The target is a bacterial DUF177 domain-containing protein: MEKISRIEDIKIIPDIIGEAGLEKDVSVVPGVIDNILSNEDLKIENPFSIHYVVEREKDSEKIRAEVDMKGEIETFCSRCLGPMKYMVVLDLRTDYLPASPEMSEHLEEERISSETGYYRKSIHLGEYIVSELVLSLPMRYICSPDCKGLCPHCGVNLNTESCTCEKAADPRLQKLSALKEKIRR

The starting design is a 68-residue minibinder: GMSPDERRHLRIRLELRPLFQRILQDEARALKRKYRGSGSGAFDPAVIAAIRRFNAAHRRAVERRRRQ

Here is the predicted structure of the unmutated complex.
Amino acid sequence: MEKISRIEDIKIIPDIIGEAGLEKDVSVVPGVIDNILSNEDLKIENPFSIHYVVEREKDSEKIRAEVDMKGEIETFCSRCLGPMKYMVVLDLRTDYLPASPEMSEHLEEERISSETGYYRKSIHLGEYIVSELVLSLPMRYICSPDCKGLCPHCGVNLNTESCTCEKAADPRLQKLSALKEKIRR
Amino acid sequence: GMSPDERRHLRIRLELRPLFQRILQDEARALKRKYRGSGSGAFDPAVIAAIRRFNAAHRRAVERRRRQ
């Protein structure tokens, strides 16, 4: 598996795509994606894996790309503040059409869609993959749908600890309990 | 274990993160459009610098909130 230390190294040159196409497995070393995310609470300790297949469509100038990205991001749960792993699984399927001589790059940008891009000499697949990764990330990370969160009084993680903070924060119930103890005698 | 101050600091960082993540996603959409075109765009260092400035602003906002 080829190791990459720059996302720009995932670049496709259409002129060298043979009849059989191009298929690669690459390993993105830690530090590459982290630097793009640039957040101290999103850490990548292990390489991301990317498998991609690029083929020229039969009897066409259209180029098809399929990308499978997998990796882990270490972060913290927004409810309980506990450490967690966010599993990245990103599957991309997209086509690239040849740019016409009459079409400006500005016009291409207006016609670009989630399913279709344009090429002349290069396809910048790596940067596209990273943009899709960023768009796939949640605004908040939650360790489990059943996460108990933090105690509202002392702030401990209720999934891993218990606390002595009393439910009897209602003064009427506390007062009633104290009265019962006195009456008993 | 994490101290109460460390917990508060982390909680503030995570509370403020969605605002700055939205800005990052806007930049990612622009990046997606650029690198889906036929142009010879190198990965633009200015985009990375902008992302780092936004995250630095996030850290400053956290520190201001923490001192309150």
């Amino acid at each position: 598996m080829e190791k990459i230390s720059r996302i720009e190294d995932i670049k496709i040159i259409p002129d060298i795509i043979g009849e059989a196409g191009l298929e690669k497995d690459v390993s993105v070393v830690p530090g590459v994606i982290d630097n793009i995310l640039s957040n101290e609470d999103l850490k990548i300790e292990n390489p991301f894996s990317i498998h991609y297949v690029v083929e020229r469509e039969k009897d066409s100038e259209k180029i098809r790309a399929e990308v499978d990205m997998k990796g882990e991001i270490e972060t913290f749960c927004s409810r309980c503040l506990g450490p967690m792993k966010y599993m990245v699984v990103l599957d991309l399927r997209t086509d690239y059409l040849p740019a016409s001589p009459e079409m400006s790059e500005h016009l291409e940008e207006e016609r670009i869609s989630s399913e279709t891009g344009y090429y002349r000499k290069s396809i910048h697949l790596g940067e596209y993959i990273v943009s899709e990764l960023v768009l796939s990330l949640p605004m908040r990370y939650i360790c489990s749908p059943d996460c108990k969160g933090l105690c509202p009084h002392c702030g401990v993680n209720l999934n891993t600890e218990s606390c002595t903070c009393e439910k009897a924060a209602d003064p009427r119930l506390q007062k009633l309990s104290a009265l019962k103890e006195k009456i008993r005698r | 274990g994490m101290s109460p101050d460390e917990r508060r600091h982390l909680r503030i960082r995570l509370e403020l993160r969605p605002l700055f993540q939205r800005i990052l996603q806007d930049e990612a959409r622009a990046l997606k459009r650029k690198y889906r075109g036929s142009g010879s765009g190198a990965f633009d260092p200015a985009v990375i610098a902008a992302i780092r400035r936004f995250n630095a602003a996030h850290r400053r906002a956290v520190e201001r909130r923490r001192r309150q």

The binder has two helices joined by a loop. Its first helix runs from target residues Phe76 and Leu81, past the target loop bearing Met139, to a target helix that presents Val134 and Leu135. The binder's loop lies near target Arg120 and His124, and its second helix meets target Ile36 and Glu127. All structures and binding effects described here come from computation rather than measurement.

The first step is R17Q, in the first helix, where arginine hydrogen-bonds to target Thr75 and rests against Tyr141. Predicted affinity is essentially unchanged, and the starting design remains the current lead. Glutamine keeps the tyrosine contact but loses the hydrogen bond, which suggests that this bond contributes little.

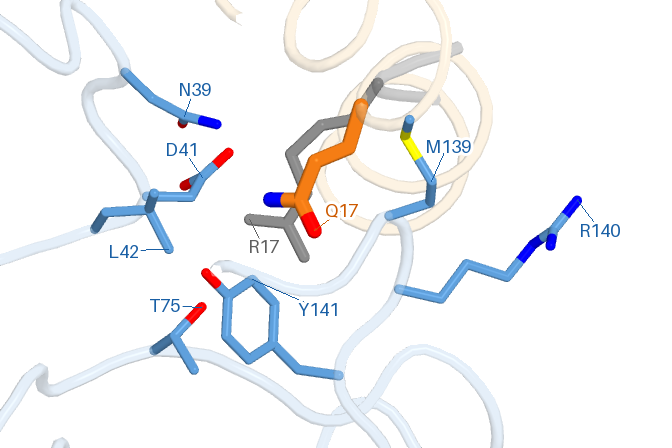
R17Q near target Thr75 and Tyr141, with the old side chain in gray, the new one in orange and target residues in blue. Here and below, any dashes link polar atoms that lie close in one sampled model; only those that persist from model to model count as bonds in the text.

Farther along that helix, A28V replaces an alanine that touches target Val134 and Leu135. The variant ranks higher and becomes the current lead. Valine lies against target Ser131 and Leu135, and its compact, branched side chain probably fills the space between the helices better than a methyl group does.

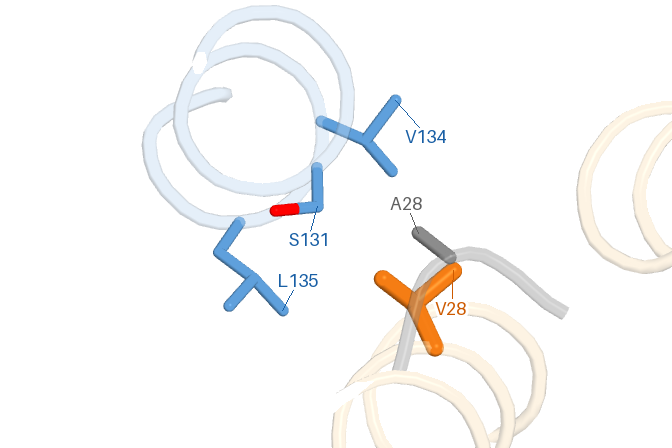
A28V beside target Ser131, Val134 and Leu135.

L14Y changes a first-helix leucine that leans on target Phe76. The ranking holds about level, so leucine stays. Tyrosine hydrogen-bonds to target Thr75 and the backbones of Asp41 and Phe76, and extends the packing to Asp41 and Ser78. These bonds may only repay the cost of taking polar groups out of water.

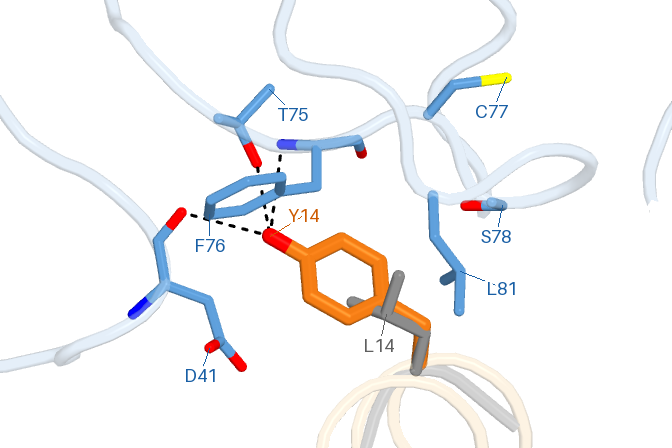
L14Y among target Asp41, Thr75, Phe76 and Ser78.

G39R/F54V alters a loop glycine that grazes target His124 and a second-helix phenylalanine with no lasting target contact. Together the mutations are predicted to stabilize the complex, and both are carried forward. The backbone of Arg39 hydrogen-bonds to target His124, although its positive charge lies near that of target Arg120. Val54 makes no lasting contact either. The contacts offer no clear explanation, and neither mutation can be credited alone.

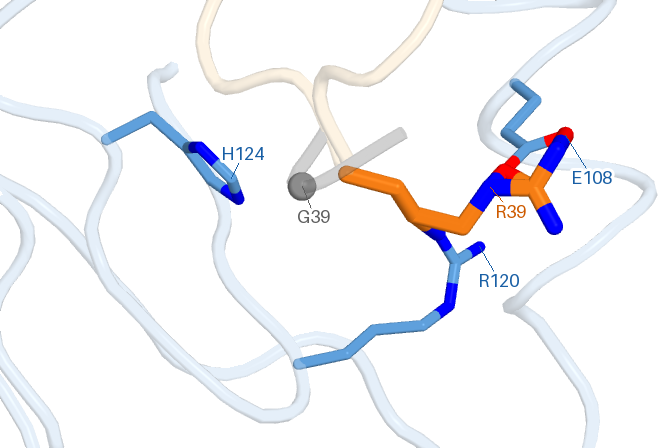
G39R with target Glu108, Arg120 and His124.

The next step, L10Y, concerns a first-helix leucine that contacts both Phe76 and Leu81 of the target. Predicted affinity decreases sharply, and the mutation is dropped. Tyrosine retains only Phe76, and the binder's neighboring Arg11 also loses Leu81. A rigid ring with a polar tip probably fits this nonpolar patch poorly.

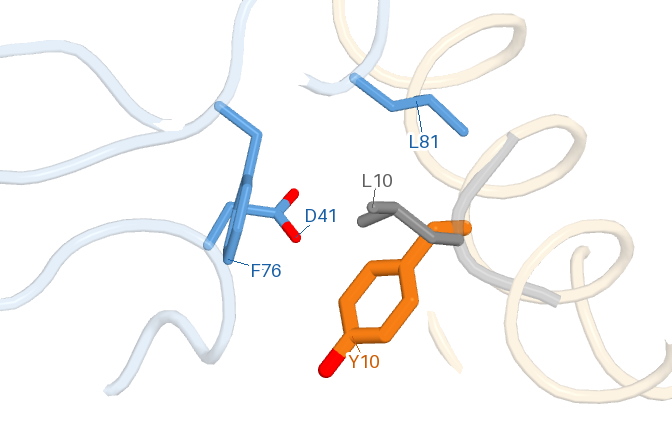
L10Y near target Asp41, Phe76 and Leu81.

V28Y revisits the valine lying against target Ser131 and Leu135. This variant ranks lower than the current lead, which keeps its valine. Tyrosine touches both residues and target Val134 too, but binder Gln21 loses its hydrogen bond to the Val134 backbone. The position seems to suit a side chain of modest size, with a large ring disturbing nearby contacts.

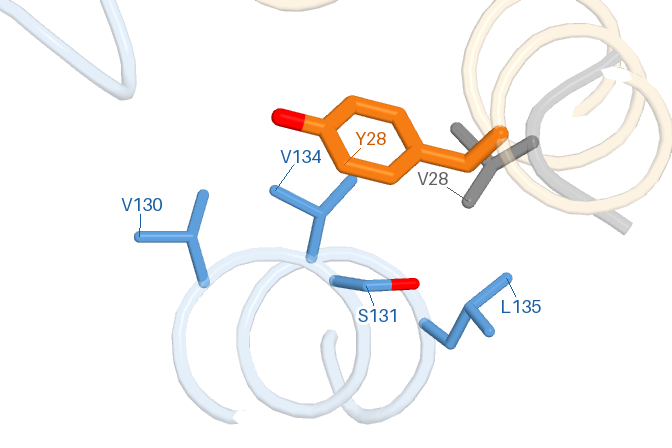
V28Y beside target Ser131, Val134 and Leu135.

P18D replaces a first-helix proline that sits against target Met139 and Arg140. The mutation is predicted to destabilize the complex and is not kept. Aspartate only brushes target Ser78, Met139 and Tyr141, and the binder shifts, its Leu10 and Arg11 losing contact with target Leu81. A short, charged side chain is probably a poor substitute for proline's nonpolar surface.

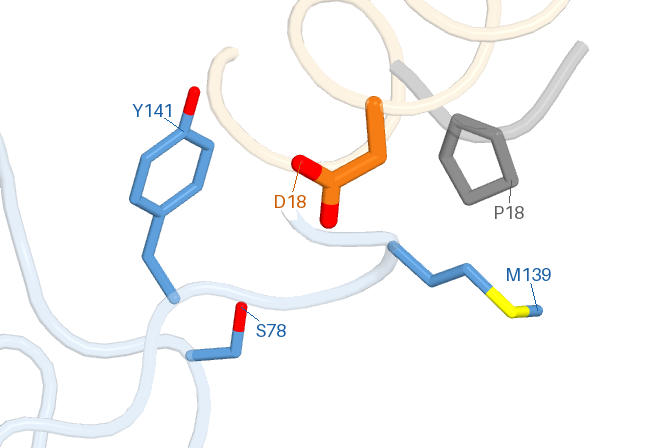
P18D near target Ser78, Met139 and Tyr141, with the old binder superimposed on the new pose.

P18Q/K32F changes the same proline along with Lys32, a first-helix residue that hydrogen-bonds to target Ser131, touches Leu135 and forms a salt bridge with Glu132. Predicted affinity decreases, and neither mutation is retained. Gln18 preserves the contacts with target Met139 and Arg140, while Phe32 meets target Tyr128 and Ser131 without lysine's polar bonds. Losing those bonds is a plausible cause, though the two mutations cannot be separated.

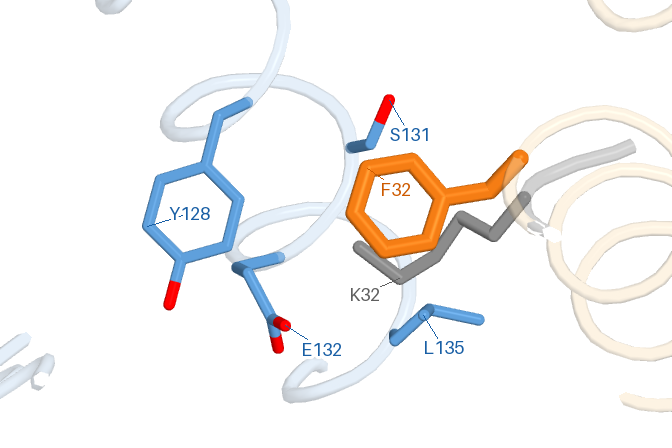
K32F among target Tyr128, Ser131, Glu132 and Leu135.

In the second helix, I48W enlarges a residue that touches target Ile36. The design ranks about the same, and isoleucine remains. Tryptophan also reaches target Glu127 and Val130, but binder Val28 loses its contact with target Ser131, so gains and losses may cancel.

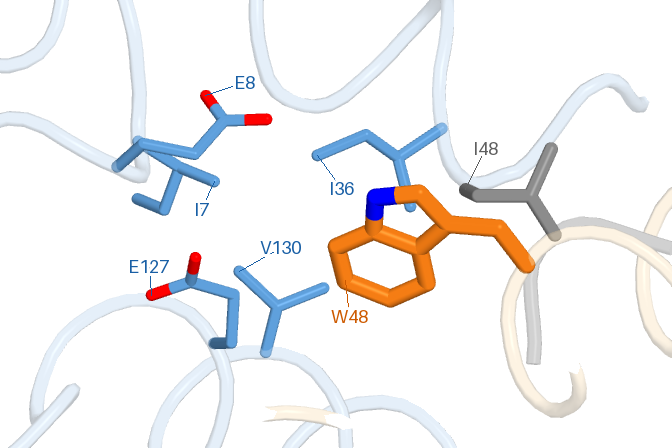
I48W with target Ile36, Glu127 and Val130.

G37H adds a side chain at a loop position that only skims target Gly117. Predicted affinity scarcely moves, leaving the current lead in place. Histidine settles against target Glu109 and Tyr118, but any benefit may be offset by the loss of glycine's backbone freedom.

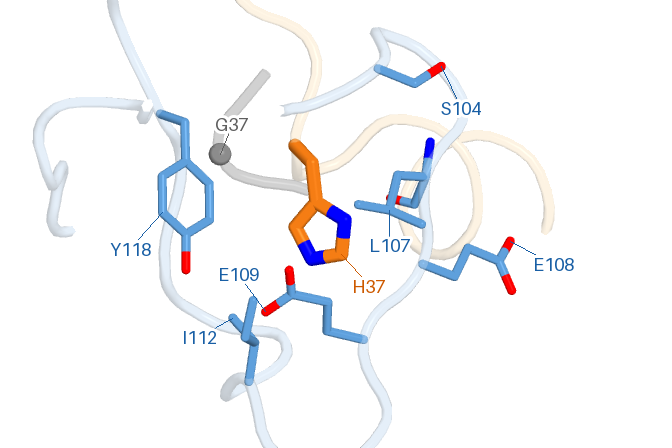
G37H near target Glu109 and Tyr118, with the old binder superimposed on the new pose.

D44L, near the start of the second helix, replaces an aspartate lying against target Glu127, which is also negatively charged. Predicted affinity increases, and the variant becomes the current lead. Leucine contacts target Ile7, Glu8, Glu127 and Val130, and its backbone hydrogen-bonds to Glu127. The gain probably combines relief of charge repulsion with new nonpolar packing.

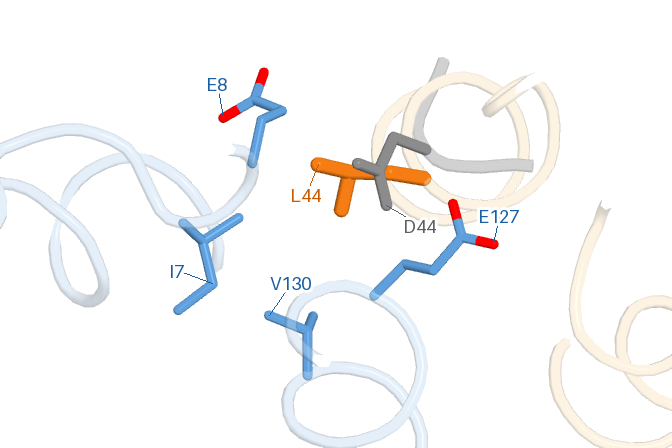
D44L among target Ile7, Glu8, Glu127 and Val130.

L10M/R11S alters two first-helix neighbors, both touching target Leu81 and the leucine also touching Phe76. The pair makes no appreciable difference to the ranking and is set aside. Methionine keeps both of leucine's contacts, whereas serine hardly reaches Leu81. A flexible nonpolar chain at position 10 appears sufficient to cover this patch.

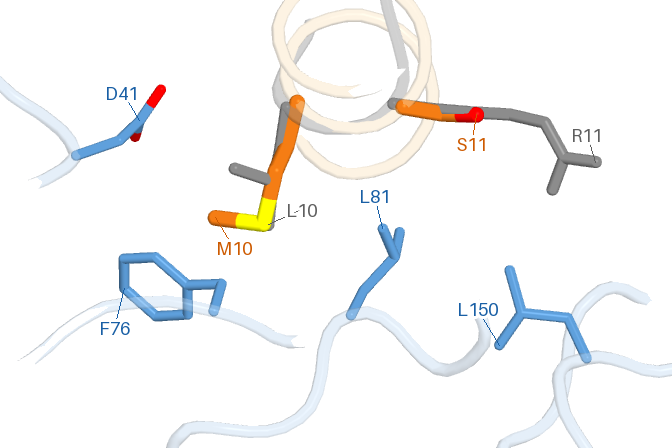
L10M/R11S near target Phe76, Leu81 and Leu150.

P18V returns to the proline beside target Met139 and Arg140. The complex is predicted to be about as stable as before, and proline stays. Valine makes the same contacts, suggesting that compact nonpolar surface matters more here than the proline ring itself.

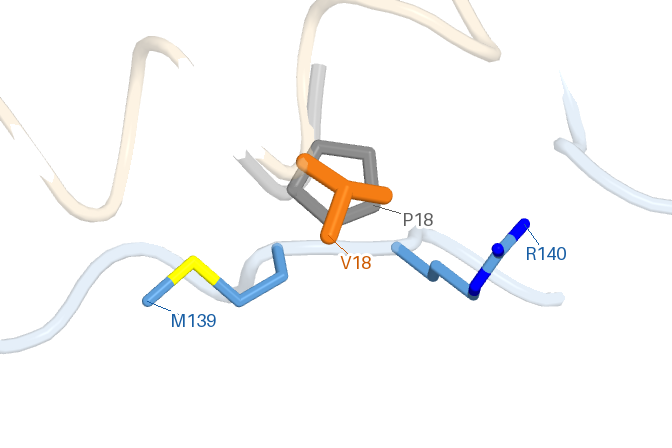
P18V beside target Met139 and Arg140.

R11I/F43N changes the arginine on target Leu81 and a second-helix phenylalanine resting on target Glu127 and Ser131. The variant ranks alongside the current lead and does not replace it. Ile11 still touches Leu81, while Asn43 stays against Glu127, hydrogen-bonding to it through its own backbone and also bonding to Ser131. Polar bonds may compensate for the lost ring.

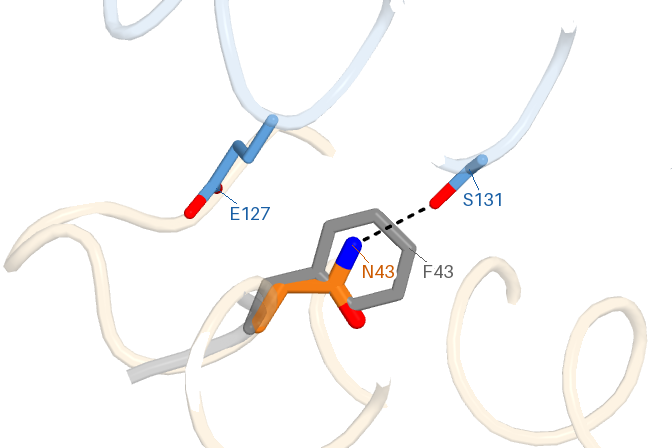
F43N with target Glu127 and Ser131.

F43M changes only that phenylalanine on target Glu127 and Ser131. Predicted affinity stays much the same, so phenylalanine is retained. Methionine loses Ser131 but lies against Glu127 and hydrogen-bonds to it through the binder backbone. An aromatic ring seems unnecessary here.

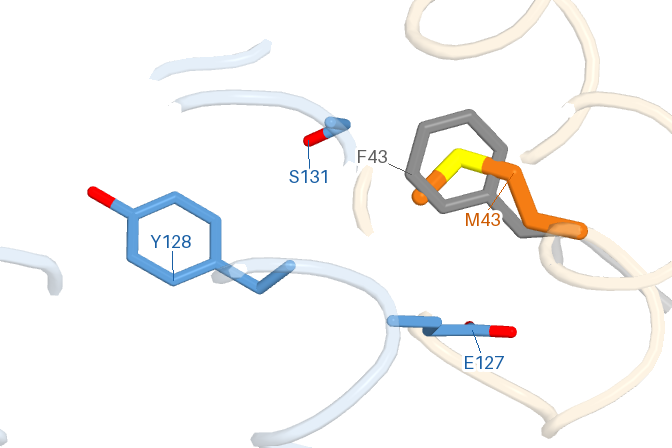
F43M near target Glu127, Tyr128 and Ser131.

The best design carries A28V/G39R/D44L/F54V, ranks far higher than the start and has a confidently predicted interface: GMSPDERRHLRIRLELRPLFQRILQDEVRALKRKYRGSRSGAFLPAVIAAIRRVNAAHRRAVERRRRQ

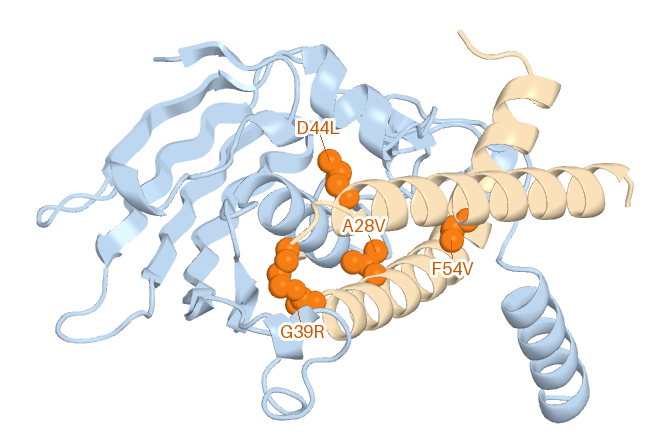
The whole final complex, with the target in pale blue, the binder in pale orange and the side chains that differ from the start as orange spheres.

Against this target, the predictions favor nonpolar side chains matched in size to their sites. Binder position 10 suits leucine or methionine across target Phe76 and Leu81, and position 18 suits proline or valine against target Met139. Position 28 favors valine beside target Leu135, and position 44 favors leucine over aspartate among target Ile7, Glu127 and Val130. Binder Arg39 and Val54 are supported only as a pair.

Polar contacts surround this packing in the final model. Binder Arg13 pairs with target Glu40 and Asp41, binder Lys32 pairs with target Glu132, and binder Gln21 and Gln25 hydrogen-bond to the target backbone around Leu137, though no step tests any of these residues alone. Binder positions 11, 14, 17, 37, 43 and 48 tolerate the substitutions tried, with no clear predicted gain even where contacts are added. The predictions disfavor aspartate at 18, the combination P18Q/K32F, tyrosine at 28 and, most strongly, tyrosine at 10.